# Substitutions in an antibody Fv against a bacterial DUF971 domain-containing protein

Target sequence: MKTPIKIERIEGAGVKIKWNSGEENLLGFETLRTHCPCATCREKRGDSSHSKPITGGTSLLKVIEHTKDEELKLNQIRLIGNYAIGLDWADGHSTGIYTFQYLNELTERA

Starting Fv: VH: DVQLQESGPGLVKPSQSLSLTCTVTGYSITRDSALNWIRQFPGNKLEWMGYINSAEYTLYNPSLKSRISITRDTSKNQFFLQLNSVTTEDTATYYCAINEGYISYWGQGTLVTVSA VL: DIVLTQSPTIMSVSPGEKVTLTCSASSSESNTAMYWYQQKPGSSPKVWIYSTSNLMSGVPARFSGSGSGTSYSLTISSMEAEDAASYFCLQTTLQLETFGGGTKLELK

A model of the two together, with the target as the first chain:
């Protein structure tokens, strides 16, 4: 069984997770932000990748509301029950609920 | 309209196993949430027993050690509690609950009495 | 082991009185959160306050929560008959949820 026993913010790097298995993983701020699981962020990813397919090219279309530094600066990690965390970003985004299962899936993608 | 309903025997003899079913309607248990069992003893003390998540990872209260097992059946939209080697100290009202974010859906509870 | 102590076990108050329910944790740890549950007779518990001070949707504004470290409280600014219930604090960690013993709040 893989559940976290310690979660901490590592300045300039990301969120470090020590699992009850003894493993430690670091999830970078960009990974966490671009894979935010909230409904708004999932909709934006779906809308960007599926509703407007861009053949043969890299899309640079972004909705930039704040600086990239603000979007990737993590102010706080909140515990939600004993099954998830919330992340509070410097641009005010705080609606993502990262379950421990989702965090584990993100580490496996890396 | 999310509803949870606990079912199972209301009377269990000491040393036997307690088995309960939580039947869920209006919510898919395949969603990424925590599917919990909680019990309330005579005298009203509450104890979180454990959960199972969408990947079938389980987390249990250490006080229950290896006596507890939580499983699910997604085809029936149900999840289950098994508590082994019960004693009269396991007499309680048992609740199933689903946590999604800060929202918590609870069943009505079912009394299980452990008595010879 | 974390122990949550709620005092008093029973509290009787008159309509309109200010109510303060307390919850003391035996220790303070990182990666924790505090919740309050309300339970009326014959019903299951409901999350009432999450993360120390945030009211769940539908909770009357007369309720508030506060605290830090090992000391937490739930306050009702003016007692109403519908507030009579049992109240439980809950501390969560990464691995565990621990309930306090509860305070039964009665209307005098």
């Amino acid at each position: 069984m893989k559940t976290p026993i310690k979660i901490e913010r590592i300045e300039g790097a990301g969120v470090k997770i020590k699992w009850n298995s003894g493993e430690e993983n670091l999830l970078g701020f960009e990974t966490l932000r671009t894979h935010c699981p909230c409904a708004t962020c999932r909709e934006k990813r779906g809308d960007s990748s599926h509703s407007k397919p861009i053949t043969g090219g890299t899309s640079l279309l972004k909705v930039i509301e704040h600086t990239k530094d603000e979007e990737l600066k993590l102010n706080q990690i909140r515990l939600i029950g004993n099954y998830a965390i919330g992340l509070d970003w410097a641009d005010g985004h705080s609606t993502g609920i990262y379950t421990f299962q989702y965090l584990n899936e993100l580490t496996e993608r890396a | 309209d999310v509803q949870l309903q606990e079912s199972g025997p209301g009377l269990v003899k000491p040393s036997q196993s307690l088995s309960l079913t939580c039947t869920v309607t209006g919510y898919s248990i395949t969603r990424d949430s925590a599917l919990n069992w909680i019990r309330q003893f005579p005298g009203n003390k509450l104890e979180w027993m454990g959960y199972i998540n969408s990947a079938e990872y389980t987390l249990y209260n250490p006080s229950l050690k290896s006596r507890i097992s939580i499983t699910r059946d997604t085809s029936k939209n149900q999840f289950f509690l098994q508590l082994n080697s019960v004693t009269t100290e396991d007499t309680a009202t048992y609740y199933c609950a689903i946590n999604e974010g800060y929202i918590s859906y609870w069943g009505q509870g079912t009394l299980v009495t452990v008595s010879a | 082991d974390i122990v949550l102590t709620q005092s008093p076990t029973i509290m009787s108050v008159s309509p309109g009185e200010k109510v303060t329910l307390t919850c003391s944790a035996s220790s303070s740890e990182s990666n924790t959160a505090m919740y309050w549950y309300q339970q009326k007779p014959g019903s299951s518990p409901k999350v009432w306050i999450y993360s120390t001070s945030n009211l769940m949707s539908g909770v009357p504004a007369r309720f508030s929560g506060s605290g830090s470290g090992t000391s937490y409280s739930l306050t009702i600014s003016s007692m109403e008959a519908e507030d009579a219930a049992s109240y439980f604090c809950l501390q969560t960690t990464l691995q565990l949820e621990t309930f306090g013993g509860g305070t039964k709040l009665e209307l005098k």

The target is a bacterial DUF971 domain-containing protein, and the site spans three stretches: Met1 to Ile7, a strand and loop from Arg78 to Tyr83, and Thr99 to Gln101 at the start of a helix. The light chain meets target Ile7, Leu79 and Gly81, with light Leu94 lying against target Pro4 to Ile7 and Phe100. The heavy chain surrounds target Tyr83 and reaches Met1, Arg78 and Gln101.

Every structure and outcome here is an unverified prediction from a structural model, not a measurement. Residues are numbered sequentially along each chain, not by an antibody scheme. Each design is built on the current lead, initially the starting Fv, and compared with it.

## Light Asn31 to Tyr and light Ala33 to Phe

In simulations of the complex, this design binds far less favorably than the current lead. In the starting Fv, Asn31 in CDR-L1 hydrogen-bonds to the backbone of target Ile7, and nearby Ala33 packs against target Leu79.

The variant has no reliable pose, so its contacts are unknown. Aromatic rings may simply be too large where the loop sits so close to the target, but either substitution could be responsible. Neither is kept.

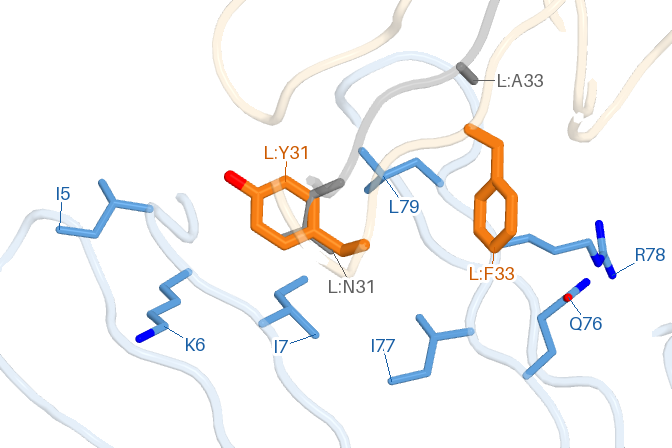
Light Asn31 to Tyr and Ala33 to Phe near target Ile7 and Leu79, with old side chains in gray, new ones in orange and target residues in blue. Only one of the repeated predictions is pictured each time, with dashes for its possible hydrogen bonds; only those that persist from model to model count as bonds in the text.

## Light Asn31 to Ser and light Leu96 to Tyr

For this pair, predicted affinity falls steeply, and the model cannot place the Fv with confidence. Serine can form hydrogen bonds, but it is shorter than asparagine and may not reach the target Ile7 backbone. Leu96 in CDR-L3 only grazes target Asn82, and a tyrosine there could crowd the loop.

Both designs that replace Asn31 fare badly, though each has a second substitution that could explain it. The starting Fv remains the lead.

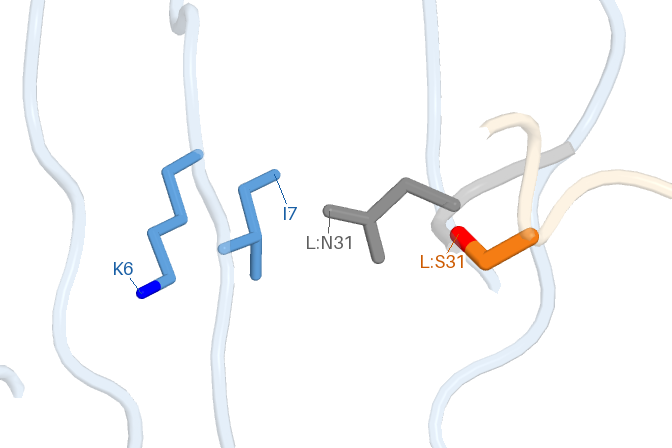
Light Asn31 to Ser beside target Lys6 and Ile7, with the variant laid onto the earlier design's pose.

## Heavy Tyr57 to Asp and heavy Gly101 to Thr

Computationally, the Fv carrying these substitutions compares very poorly with the current lead. Tyr57 in CDR-H2 rests against target Met1 and Gln101, while Gly101 in CDR-H3 hydrogen-bonds through its backbone to target Tyr83.

No dependable pose emerges. Aspartate trades a broad ring for a small charged group, and a branched threonine may disfavor the backbone shape that glycine allows. Either could be costly, and both are dropped.

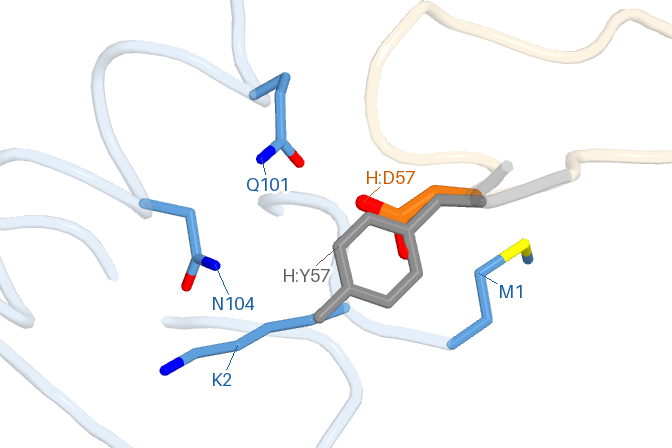
Heavy Tyr57 to Asp near target Met1 and Gln101, with the variant superimposed on the earlier design's pose.

## Light Met34 to Leu

This variant is predicted to bind more tightly than the current lead. Neither side chain at this CDR-L1 position makes steady contact with the target, and elsewhere heavy Asn99 stops packing against target Tyr83.

The contacts therefore don't explain the gain. Position 34 lies between light Ala33 and Tyr35, which both touch the target, so leucine might support them from behind. This design becomes the current lead.

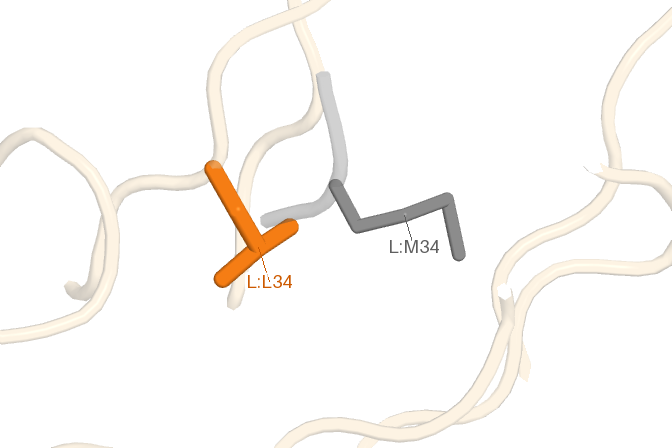
Light Met34 to Leu, with no target residue close enough to be drawn.

## Light Asn54 to Lys

The modelled result for this substitution is essentially no change from the current lead. Asn54 in CDR-L2 has no lasting contact with the target, and the lysine finds none either. A charge with no partner nearby would be expected to matter little, and the lead keeps its asparagine.

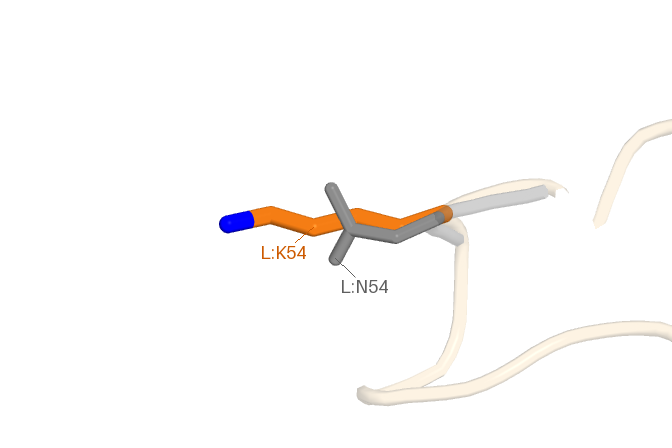
Light Asn54 to Lys, with no target residue near enough to show.

## Heavy Ala55 to Asn

Were the Fv to take on this substitution, its predicted binding would stay about the same. Ala55 in CDR-H2 packs against target Gln101. Asparagine keeps that contact and adds a hydrogen bond to target Glu105.

An added hydrogen bond need not pay off, since both partners must give up bonds to water, and that may be the case here. Ala55 stays.

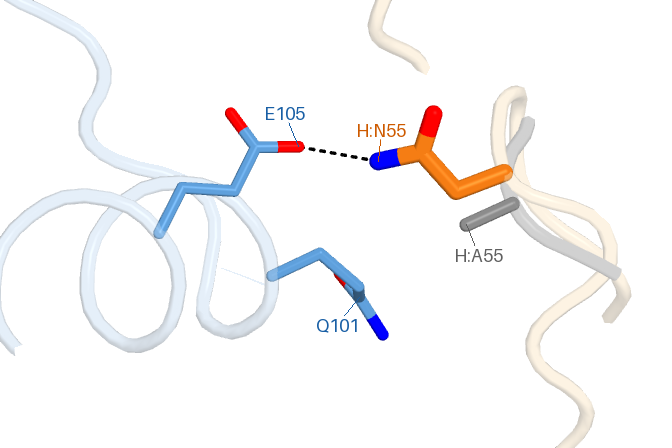
Heavy Ala55 to Asn with target Gln101 and Glu105.

## Light Tyr35 to His

In the simulated complex, this design binds much less favorably than the current lead. Tyr35 in CDR-L1 hydrogen-bonds to the backbone of target Gly81, whereas the shorter histidine makes no steady contact.

The surrounding interface shifts too. Heavy Tyr102 lets go of target Arg78 and Ile80, and light Ala33 leaves target Leu79. Heavy Asn99 gains packing and a backbone hydrogen bond with target Tyr83, and heavy Gly101 bonds backbone to backbone with target Gly81, but these evidently do not compensate.

Because this is a single substitution, it is good evidence that Tyr35 matters, probably because its reach helps seat the Fv. The tyrosine is retained.

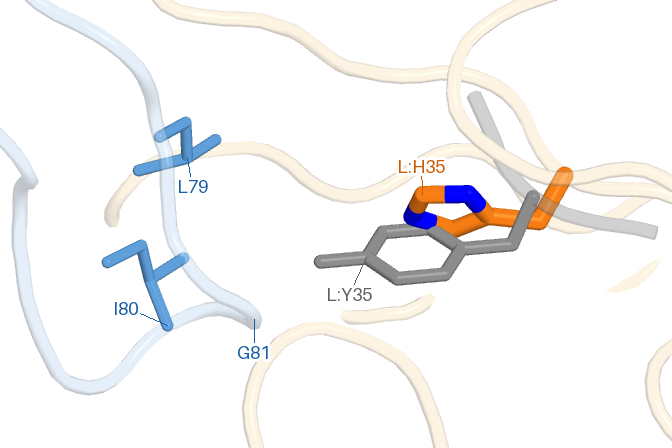
Light Tyr35 to His beside target Leu79, Ile80 and Gly81.

## Heavy Ile103 to Val and light Tyr50 to Lys

Predicted affinity declines for this variant. Heavy position 103 is in CDR-H3 and light position 50 in the framework, and neither holds a contact with the target before or after. Heavy Asn99 even regains its packing on target Tyr83, and light Tyr35 its packing on target Gly81.

The contacts offer no reason for the decline, though losing hydrophobic bulk might weaken support for the loops. Neither substitution is carried forward.

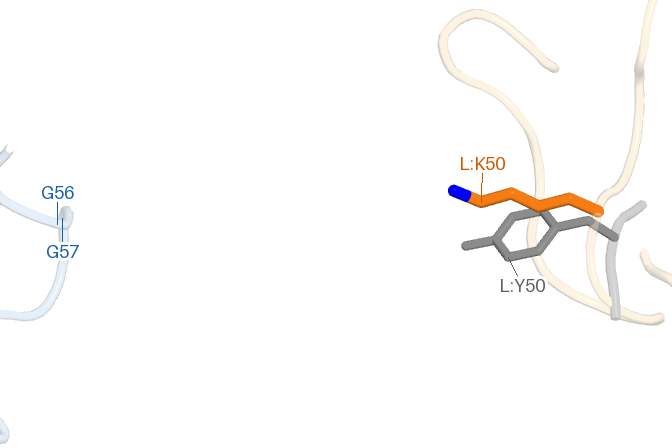
Light Tyr50 to Lys near target Gly56 and Gly57.

## Heavy Asp32 to Gly and light Leu96 to Ile

By computation, this Fv binds comparably to the current lead. Asp32 in CDR-H1 packs against target Thr99 and hydrogen-bonds to it, and glycine gives up both interactions. Isoleucine at light 96 brushes target Asn82 just as leucine does.

Meanwhile, heavy Ser33 and Asn99 pick up packing on target Tyr83, and light Tyr35 on target Gly81. Either the Thr99 contact is worth little or these gains offset its loss. The lead is unchanged.

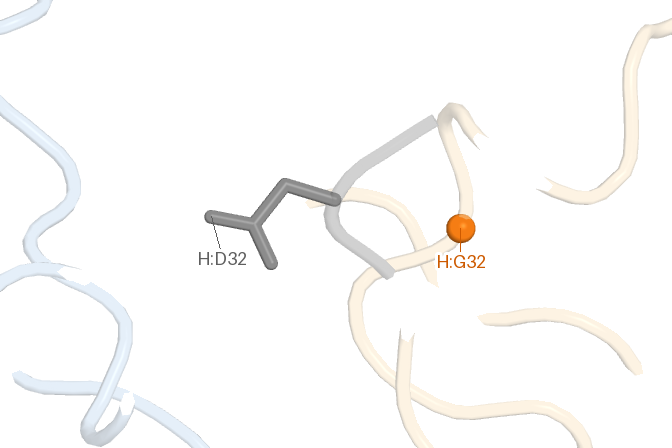
Heavy Asp32 to Gly, with the old binder laid onto the new pose and no target residue close enough to be drawn.

## Heavy Ala34 to Asp and light Tyr50 to Asp

This design is expected to bind far less tightly than the current lead, and it yields no trustworthy pose. Heavy Ala34 in CDR-H1 packs against target Tyr83, so an aspartate would probably bury a charge beside that ring.

Light Tyr50 has no steady target contact, but this is the second design to replace it with a charged residue and lose ground. The two substitutions cannot be separated, and both are discarded.

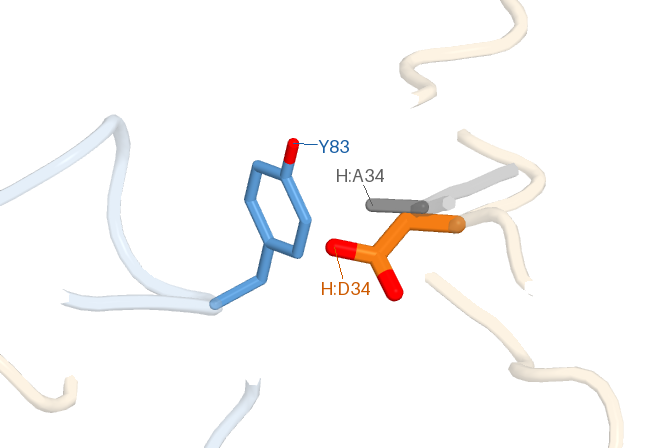
Heavy Ala34 to Asp next to target Tyr83, with the variant placed on the earlier design's pose.

## Heavy Tyr102 to Asp and light Asn54 to Lys

The prediction for this pair is an improvement on the current lead. Tyr102 in CDR-H3 hydrogen-bonds to target Arg78 and packs on target Ile80, while aspartate only skims them. Light Lys54 now lies near Arg78, a normally unfavorable meeting of like charges, and light Tyr35 gains packing on target Gly81.

Lys54 alone made no difference on the same lead, which points to Asp102, either by itself or together with the lysine. Its negative charge may suit the neighborhood of Arg78 and ease the repulsion, although no salt bridge is seen. Both substitutions enter the new lead.

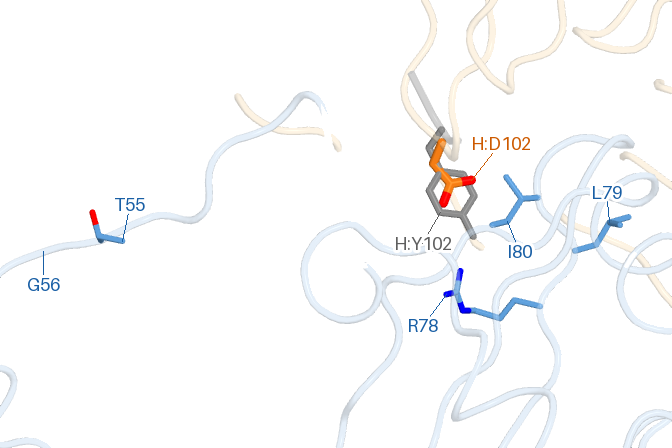
Heavy Tyr102 to Asp near target Arg78, Leu79 and Ile80.

## Heavy Tyr51 to Gln and heavy Tyr57 to His

With these two CDR-H2 substitutions, the model would expect about the same binding as the current lead. Tyr51 hydrogen-bonds to the backbone of target Asn82 and packs against Asn82 and Tyr83. Glutamine hydrogen-bonds to Asn82 but loses the packing.

Tyr57, which by now lies against target Met1 and Thr3, keeps only the Met1 contact as histidine. Heavy Asp32 recovers its hydrogen bond to target Thr99. Smaller polar residues thus seem tolerated here, at least together, but the lead stays as it is.

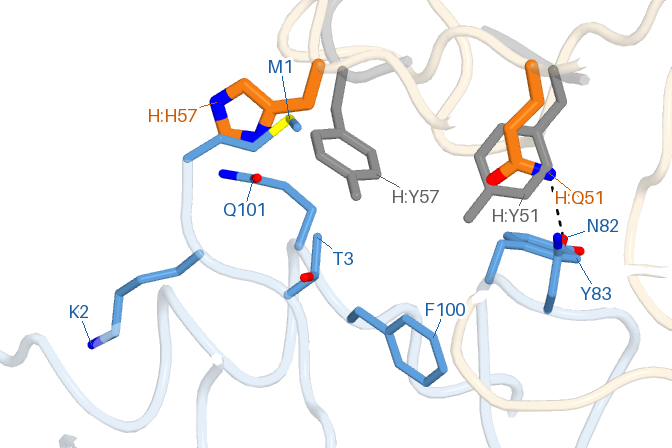
Heavy Tyr57 to His and Tyr51 to Gln, with target residues including Met1, Thr3, Asn82 and Tyr83.

## Heavy Tyr57 to Phe and light Glu97 to Gln

Simulations have this design binding more favorably than the current lead. Phenylalanine preserves the packing on target Met1 and Thr3, suggesting that the tyrosine hydroxyl is unnecessary. In CDR-L3, Glu97 only packs against target Asn82, whereas glutamine also hydrogen-bonds to it. Heavy Asp32 again recovers its bond to target Thr99.

A neutral amide can both donate and accept hydrogen bonds and is cheaper to bury than a carboxylate, so it plausibly suits Asn82. Neither substitution is tested alone, however. Both are carried into the new lead.

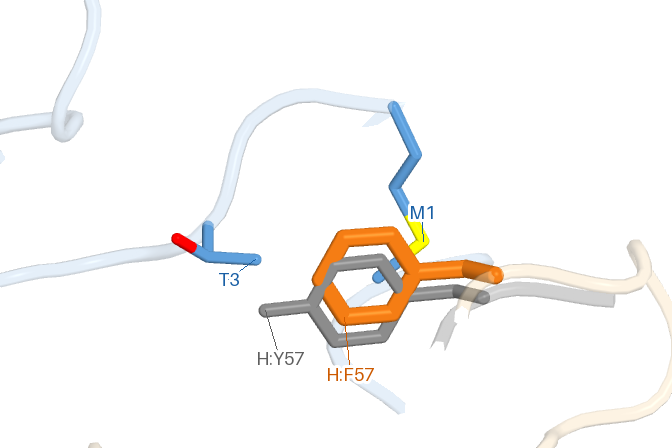
Heavy Tyr57 to Phe with target Met1 and Thr3.

## Heavy Ala34 to Tyr and light Thr93 to Pro

For this variant, computed affinity drops sharply, and no convincing pose is found. Tyrosine may not fit where heavy Ala34 meets target Tyr83. Light Thr93 only lightly touches target Leu79, Gly81 and Asn82, but proline could distort CDR-L3 between Thr92 and Leu94, both of which engage the target.

Both replacements for Ala34 are larger and appear in poor designs, though never alone. The lead keeps Ala34 and Thr93.

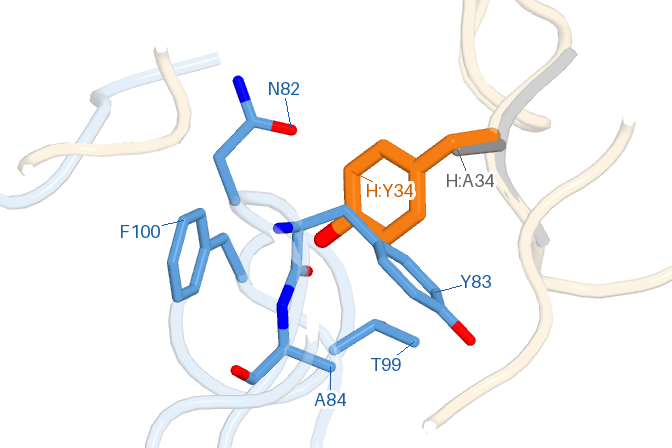
Heavy Ala34 to Tyr near target Asn82 and Tyr83, with the variant overlaid on the earlier design's pose.

## Heavy Ala55 to Glu

Computationally, this Fv is on a par with the current lead. Glutamate packs against target Gln101 as alanine does, while heavy Asp32 loses its hold on target Thr99.

With alanine, asparagine and glutamate all behaving alike, position 55 looks permissive. The result also supports the idea that the Thr99 contact is dispensable. The substitution is not adopted.

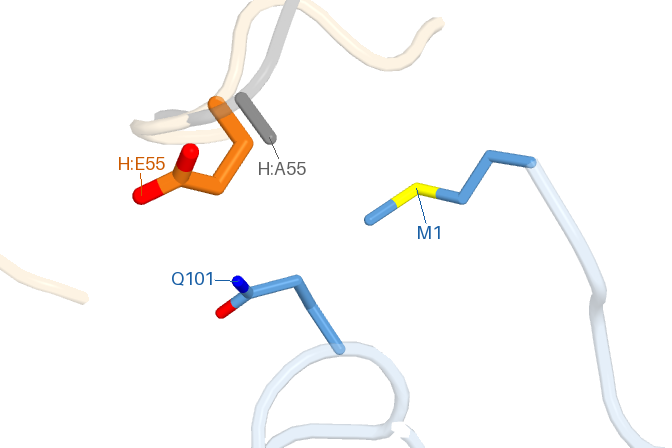
Heavy Ala55 to Glu near target Met1 and Gln101.

## The best design and what the target wants

The best design carries heavy Tyr57 to Phe and Tyr102 to Asp, plus light Met34 to Leu, Asn54 to Lys and Glu97 to Gln. It is predicted to bind far better than the starting Fv, with a confidently modelled interface.

Final Fv: VH: DVQLQESGPGLVKPSQSLSLTCTVTGYSITRDSALNWIRQFPGNKLEWMGYINSAEFTLYNPSLKSRISITRDTSKNQFFLQLNSVTTEDTATYYCAINEGDISYWGQGTLVTVSA VL: DIVLTQSPTIMSVSPGEKVTLTCSASSSESNTALYWYQQKPGSSPKVWIYSTSKLMSGVPARFSGSGSGTSYSLTISSMEAEDAASYFCLQTTLQLQTFGGGTKLELK

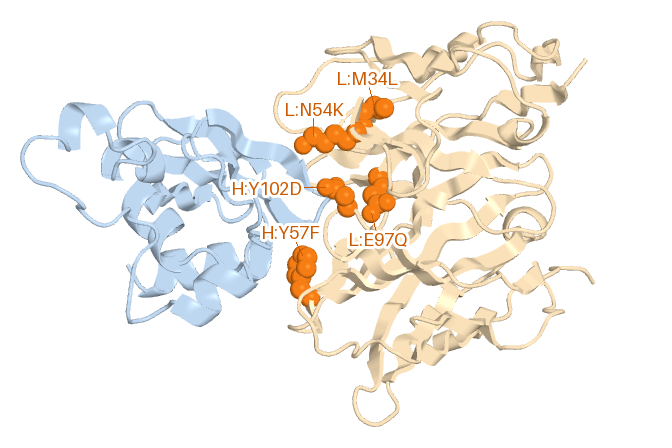
The final complex, with the target in pale blue, the binder in pale orange and side chains that differ from the start as orange spheres.

The predictions favor a binder that hydrogen-bonds to the target's backbone. Light Tyr35 and Thr92 do so at target Gly81, light Asn31 at Ile7, light Gln95 at Pro4 and heavy Tyr51 at Asn82. The evidence is clearest for Tyr35, while position 51 tolerates glutamine in the pair tested. Light Leu94 supplies broad hydrophobic packing against target Pro4 to Ile7 and Phe100, although it is never varied.

Small residues appear preferred at heavy 34 and 101, facing target Tyr83, and at light 33, facing Leu79. The favored combination also has leucine behind the interface at light 34, a ring at heavy 57 against target Met1, a neutral amide at light 97 beside target Asn82, and aspartate at heavy 102 with lysine at light 54 near target Arg78. Heavy 32 and 55 appear to allow more freedom.

The predictions argue most directly against histidine in place of light Tyr35. On evidence from paired substitutions only, they also discourage bulk or charge at the close-fitting small positions, replacing light Asn31, charging light 50, aspartate at heavy 57, and proline at light 93 or tyrosine at light 96.